# Substitutions in a minibinder against a bacterial pyrophosphokinase

A loop leucine, offering both a hydrophobic side chain and an accessible backbone, marked the binding site on bacterial 2-amino-4-hydroxy-6-hydroxymethyldihydropteridine pyrophosphokinase.

Target sequence: MERVFISAGSNLGDRQANLERALVTLDMKGVLLKKRSSLFETEPVGFRDQPWFLNMAVEVETYMPALDLLKVCHEIENAHGRVRTFRGAPRSLDLDILFYGDRVIHTDGLRIPHPRLTERRFVLEPLAEIAPEFVHPLLGESVRRLLEVCPDIAVVRPFNRGDVPR

Starting binder sequence: SDPEYEYMMRILRRALAHIRRGKDKIAGVAARLLRRIERRGYEHMPEYKRLRREFVELAERKGKRRLLRIIRE

Predicted complex (target, then binder):
């Protein structure tokens, strides 16, 4: 089985429910949840009236090849995106594969390690909570170190489960 | 492999952009990345040579003696 890290995010609808359903669906497809971070709330940039994002990281194990895992992630995202209730329909779920073991994968539609993770505090904060010691296979730096030097100044803060509306 | 080189160069370019804007915390990671690119046999690549030269110039301008030591050792 491969050790895999996935970043999950939602800024629309019931953000926590969207994330929880995504994890349940991954599990049902044989992507075994090993560890999950706390939820983190991140401030949107640009429009001040946008809902804040919820972000989390998960460690999973799977026999699924990386491209098949990507297809599953896309299917889950699409299922959430088909539920439209308003004009300007929301984007309710993002799933990003961050690492797939220590492999470097560069194919059409898939780049692992994720090419932007080193610049995204909303990725690195949750990931550092569950795997601070994990070493980036090309950079040779731990996740903890990457968070320490991350140039992203965006607000990322712990989210208390009791704060979520029903 | 060329994909690994392209990935590392993408990260290096982004790190240099941050350093130019005064976000210097990444500079240690960038210095070690230069060495990893060289250890993988890419030190002769034209774009790498240009970016290495740029990193050295930035480190000198900012007085980062430790970083210069890392890449020259």
């Amino acid at each position: 089985m491969e050790r895999v890290f996935i970043s999950a995010g939602s800024n629309l609808g019931d953000r926590q429910a969207n994330l929880e359903r995504a994890l349940v669906t991954l599990d049902m497809k044989g992507v075994l949840l090993k560890k999950r971070s706390s939820l983190f709330e991140t401030e949107p940039v640009g429009f001040r009236d946008q809902p804040w994002f919820l972000n989390m990281a998960v460690e999973v194990e799977t026999y699924m090849p990386a491209l098949d895992l990507l297809k599953v992630c896309h299917e889950i995202e699409n299922a959430h995106g088909r539920v439209r209730t308003f004009r300007g329909a929301p984007r309710s779920l993002d799933l990003d594969i961050l690492f797939y073991g220590d492999r470097v994968i560069h194919t059409d539609g898939l780049r692992i390690p994720h090419p932007r993770l080193t610049e995204r505090r909303f990725v690195l904060e949750p990931l550092a909570e569950i795997a601070p010691e994990f070493v980036h296979p090309l950079l040779g730096e731990s996740v903890r170190r990457l968070l320490e030097v991350c140039p992203d100044i965006a607000v990322v803060r712990p989210f208390n489960r009791g704060d979520v509306p029903r | 492999s060329d994909p690994e080189y392209e990935y590392m160069m993408r990260i290096l370019r982004r790190a240099l952009a941050h350093i130019r804007r005064g976000k210097d915390k990444i500079a240690g990671v960038a210095a070690r990345l230069l060495r990893r690119i060289e250890r993988r046999g890419y030190e002769h690549m034209p774009e790498y040579k240009r970016l290495r030269r740029e990193f050295v110039e930035l480190a000198e301008r900012k007085g980062k003696r430790r970083l210069l030591r890392i890449i020259r050792e």

All structures and binding effects described here were computed, not measured.

The 73-residue binder used two helices to engage target residues between Val104 and Ile153, including that leucine, Leu138. Residues numbered above 100 therefore belong to the target, and all others named here to the binder. Each variant was made from and compared with the baseline, the best design up to that point.

## 1. E4V/R10E

E4V/R10E left predicted binding unchanged and was not kept. Binder Glu10 formed a salt bridge with target Arg111, replacing a pairing of like charges, but lost the arginine's contact with Pro115. Val4 only grazed Val104 and Leu138, against which Glu4 had rested.

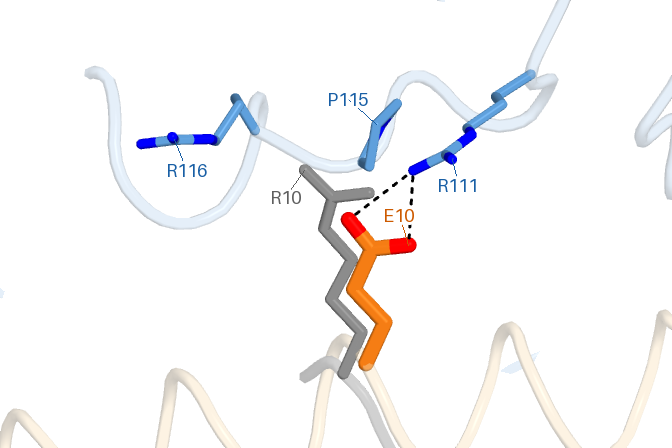
R10E is shown with the old side chain in gray, the new in orange, and target Arg111, Pro115 and Arg116 in blue. Throughout, dashed lines are the polar contacts of just the one model drawn; a bond that most other predictions lack is treated as absent in the text.

## 2. Y7I/R32A

With Y7I/R32A, predicted affinity fell sharply, and the binder could not be placed reliably. Binder Tyr7 had hydrogen-bonded to target His136 and the backbone of Pro113 and His114, while Arg32 had formed a salt bridge with Glu141. Neither new side chain can make those bonds, so either loss may have mattered.

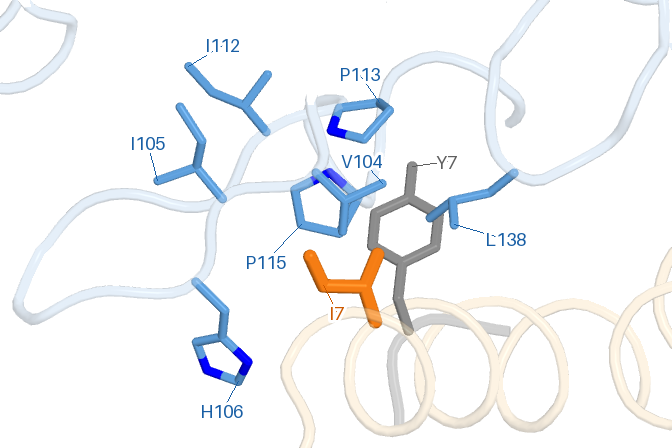
Y7I is shown among target residues including His106, Pro113, Pro115 and Leu138.

## 3. H18Y/R32Y

H18Y/R32Y was expected to be a much weaker binder. Binder His18 had hydrogen-bonded to target Glu119 and touched Pro151, and Arg32 had paired with Glu141. Added bulk or lost charge could have been responsible, but no dependable structure emerged.

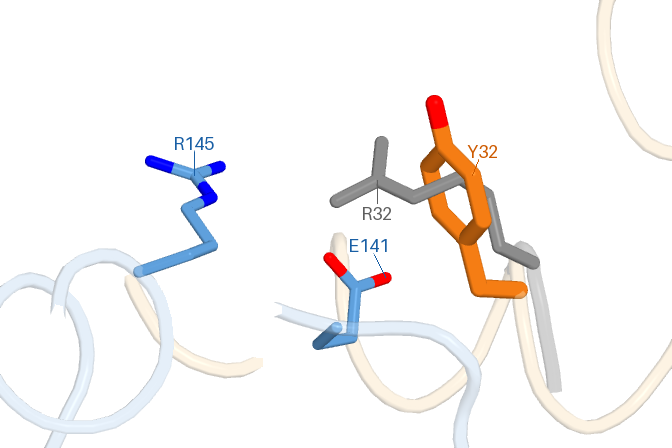
R32Y is overlaid on the earlier design's pose beside target Glu141 and Arg145.

## 4. R36L

R36L was predicted to destabilize the complex severely, and its binding geometry was uncertain. In helix 2, Arg36 had lain against target Leu139 and hydrogen-bonded to the Leu138 backbone. A leucine side chain has no donor, which suggested that this bond mattered.

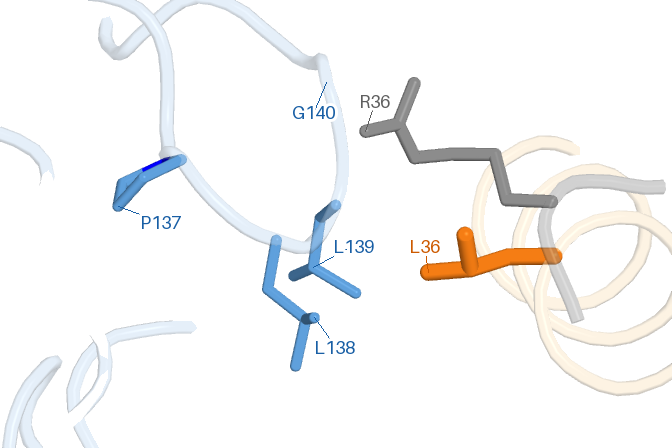
R36L is shown beside target Pro137, Leu138, Leu139 and Gly140.

## 5. K23I/I26Y

Predicted binding was greatly reduced by K23I/I26Y. Binder loop residue Lys23 had bonded to the backbone of target Pro151, and Ile26 in helix 2 had rested on Val149. Losing the donor or crowding Val149 were both plausible causes, although the modelled complex was too uncertain to tell.

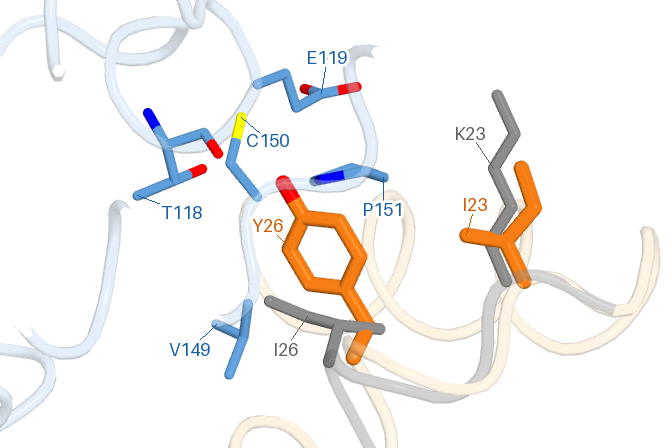
K23I and I26Y are overlaid on the earlier design's pose near target Glu119, Val149 and Pro151.

## 6. R36V

Predicted affinity fell steeply with R36V. Binder Val36 touched target Leu138 but could not bond to its backbone, probably the main cost. The binder also shifted: Glu4 left Val104 and Leu138, and Tyr7 lost its His114 backbone bond while meeting His106 and Arg111.

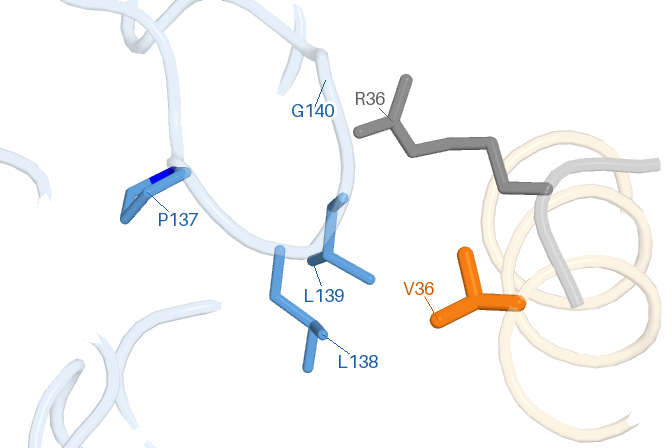
R36V is shown with the target loop from Pro137 to Gly140.

## 7. A15F

A15F was expected to be a much stronger binder and became the baseline. Ala15 in helix 1 had made no consistent target contact, whereas Phe15 reached Thr118. The ring probably filled unused space at the interface, outweighing the loss of binder Tyr7's contacts with His136.

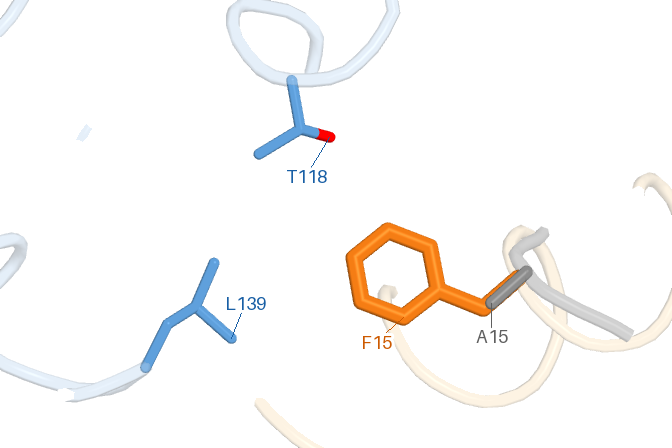
A15F is shown next to target Thr118 and Leu139.

## 8. E4V

E4V made no appreciable difference to predicted binding and was set aside. The shorter valine, early in helix 1, loosened the glutamate's contacts with target Val104 and Leu138, suggesting that they contributed little.

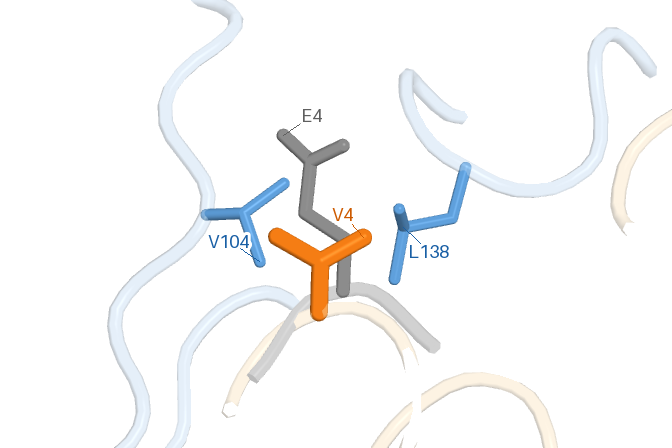
E4V is shown near target Val104 and Leu138.

## 9. M8Y

M8Y was predicted to destabilize the complex. In helix 1, Tyr8 kept the methionine's contact with target Leu138 and added a hydrogen bond to its backbone. However, binder Phe15 parted from Thr118, and Glu4 from Val104. Accommodating the ring may have cost more than the new bond returned.

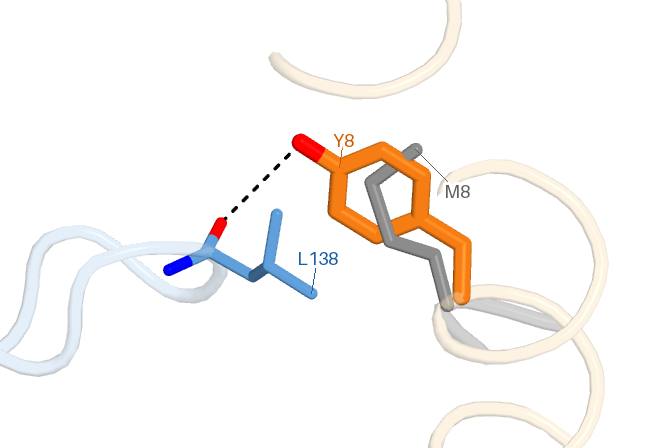
M8Y is shown beside target Leu138.

## 10. R36Q

Predicted affinity held steady with R36Q, and the baseline kept arginine. Binder Gln36 preserved the bond to the target Leu138 backbone while leaning on Leu138 instead of Leu139, and some helix 1 contacts rearranged. Set against leucine and valine, this suggested that hydrogen bonding mattered more here than charge.

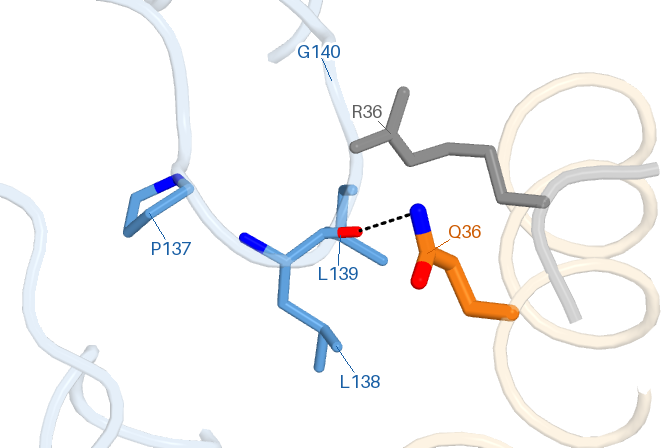
R36Q is shown alongside target Pro137 through Gly140.

## 11. R10E/E38K

R10E/E38K improved predicted binding, and both substitutions joined Phe15 in the baseline. Binder Glu10 replaced a like-charge encounter with target Arg111 by a salt bridge, while position 38 had no lasting target contact before or after. The bridge was a plausible cause, but R10E was never tested alone and had brought no gain alongside E4V.

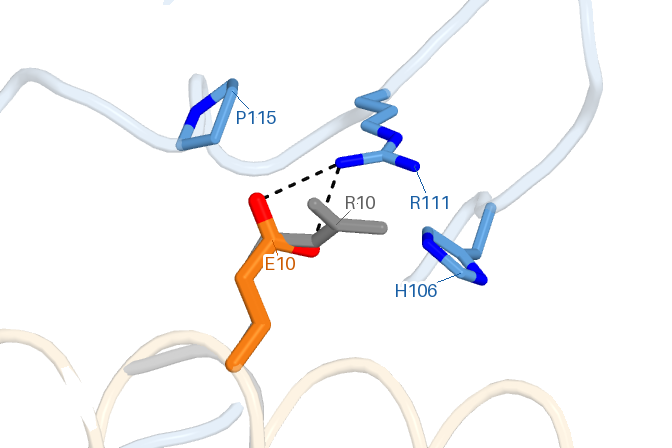
R10E is shown with target His106, Arg111 and Pro115.

## 12. E4D/V29K

E4D/V29K was expected to be a far weaker binder and gave no trustworthy arrangement of the complex. Binder Glu4 had contacted target Val104, and Val29 in helix 2 had sat against Glu141. This variant alone could not separate the effect of shortening one side chain from that of lengthening and charging the other.

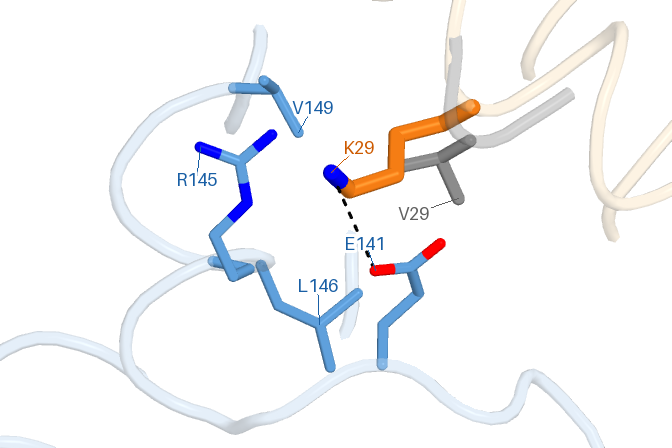
V29K is shown among target Glu141, Arg145, Leu146 and Val149.

## 13. R14S

Predicted binding was essentially unchanged by R14S, which was not carried forward. In helix 1, Arg14 had formed a salt bridge with target Glu119 but also lay against positively charged Arg116. Ser14 hydrogen-bonded to Glu119, so relief of repulsion may have offset the lost bridge.

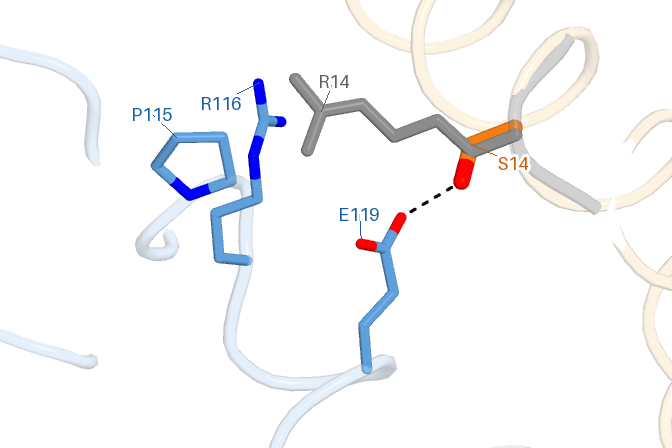
R14S is shown near target Pro115, Arg116 and Glu119.

## 14. E4V

On the updated baseline, E4V again left predicted affinity level and was not adopted. Binder Val4 touched target Val104 as the glutamate had, so this contact apparently did not need a charge.

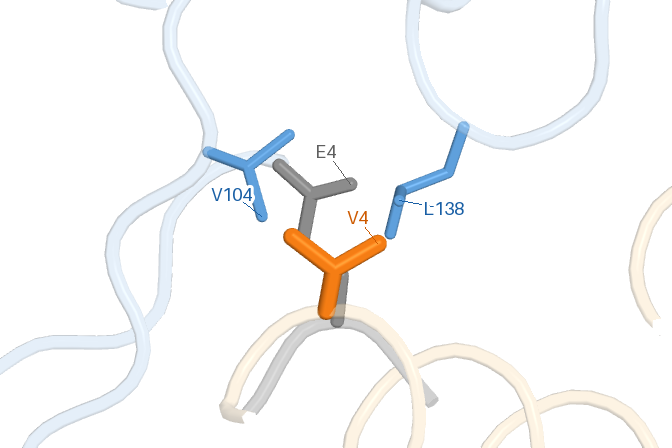
E4V is shown beside target Val104 and Leu138.

## 15. V29K

V29K alone greatly reduced predicted binding, enough to account for the result of variant 12. Although binder Val29 had contacted acidic Glu141, lysine yielded no reliable complex. The position may suit a compact nonpolar group, with a long cation crowded or repelled by nearby target Arg145.

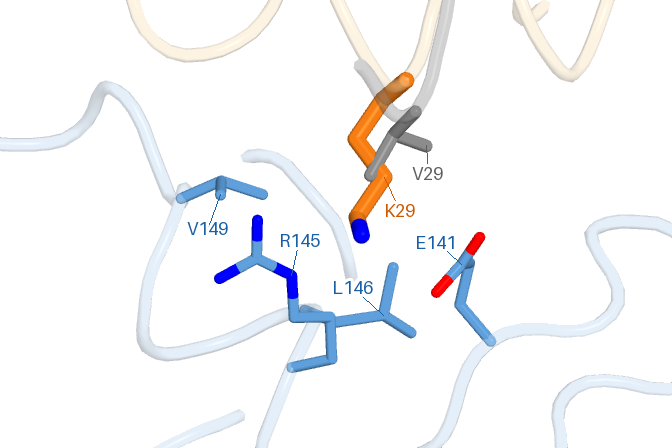
V29K is shown with target Glu141, Arg145, Leu146 and Val149.

## 16. L33K

L33K was predicted to destabilize the complex strongly. In helix 2, Lys33 retained the leucine's contact with target Leu139 and added a bond to its backbone. Yet binder Arg36 lost its Leu138 backbone bond, Ile11 left Leu139, and Tyr7 no longer nestled against Pro113. A charge beside the target's leucines probably disturbed the surrounding fit.

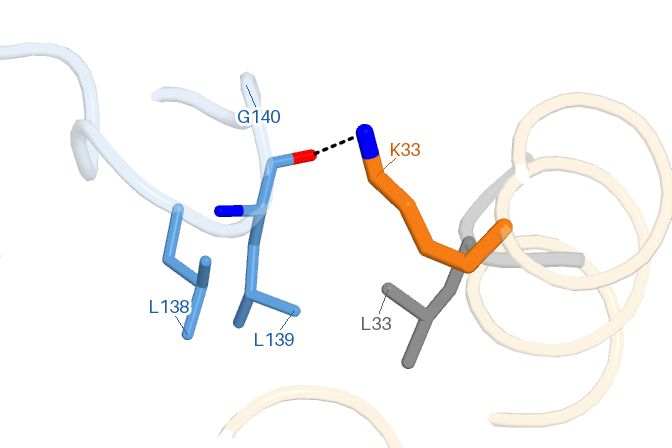
L33K is shown next to target Leu138, Leu139 and Gly140.

## 17. R36N

Predicted affinity fell with R36N. Binder Asn36 merely brushed target Leu138 and Leu139, and the backbone hydrogen bond was gone. Asparagine carries the same amide as the tolerated glutamine but is one methylene shorter, so it probably lacked the reach.

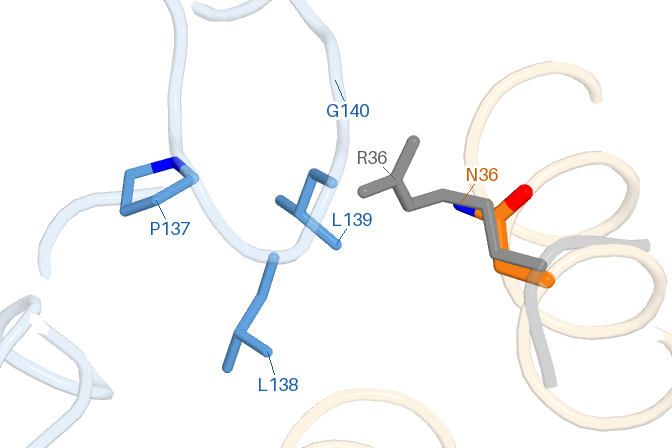
R36N is shown by target Pro137, Leu138, Leu139 and Gly140.

## 18. I11Q

I11Q was predicted to stabilize the complex and was retained. In helix 1, Gln11 kept the isoleucine's contact with target Leu139 and added hydrogen bonds to Thr118 and the Pro115 backbone. Binder Tyr7 regained bonds to His136 and the His114 backbone, giving up its Pro113 bond and contacts with His106 and Arg111. Glutamine seemed to suit this boundary between polar and nonpolar surface.

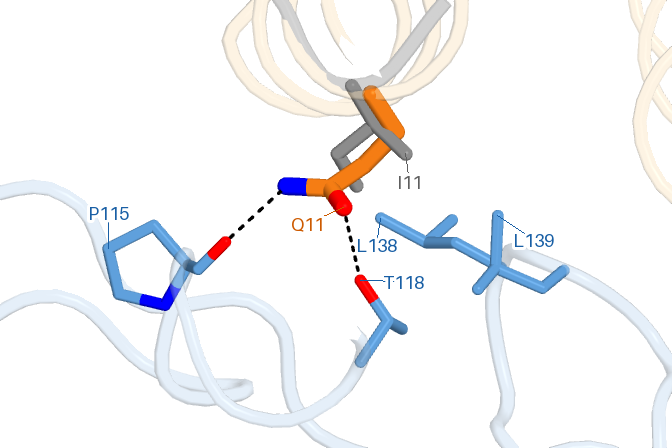
I11Q is shown among target Pro115, Thr118, Leu138 and Leu139.

## What the target wants from a binder

The best design, R10E/I11Q/A15F/E38K, was expected to be a much stronger binder than the start, and its interface was modelled with confidence.

Final binder sequence: SDPEYEYMMEQLRRFLAHIRRGKDKIAGVAARLLRRIKRRGYEHMPEYKRLRREFVELAERKGKRRLLRIIRE

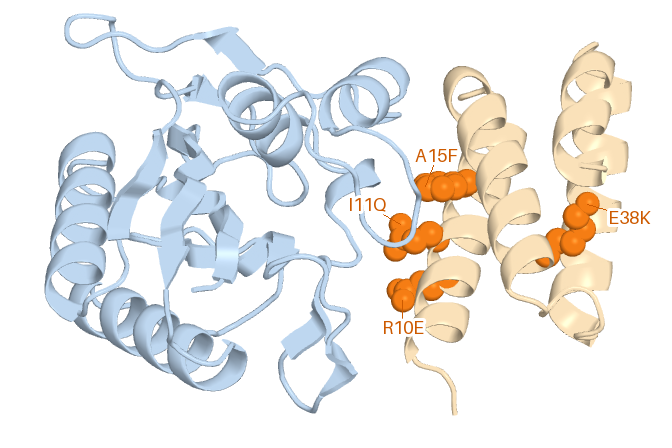
The whole final complex is shown with the target in pale blue, the binder in pale orange, and side chains that differ from the start as orange spheres.

On binder helix 1, the predictions favored an aromatic ring at position 15 against target Thr118 and Leu139, and an amide at 11 bonding to Thr118 and the Pro115 backbone. Tyrosine at 7, bonding to target loops, and an acid at 10, facing Arg111, were supported only by paired substitutions. Position 4 tolerated valine, and 14 tolerated serine.

On helix 2, they favored valine at 29 and leucine at 33 over lysine, and at 36 a donor long enough to reach the Leu138 backbone, either arginine or glutamine. Binder His18, Lys23, Ile26 and Arg32 appeared worth keeping, although none was changed alone.

The predictions argued against nonpolar or shorter side chains at 36, lysine at 29 or 33, and tyrosine at 8. At positions 8 and 33, a new hydrogen bond came with lost contacts elsewhere, and predicted binding was reduced.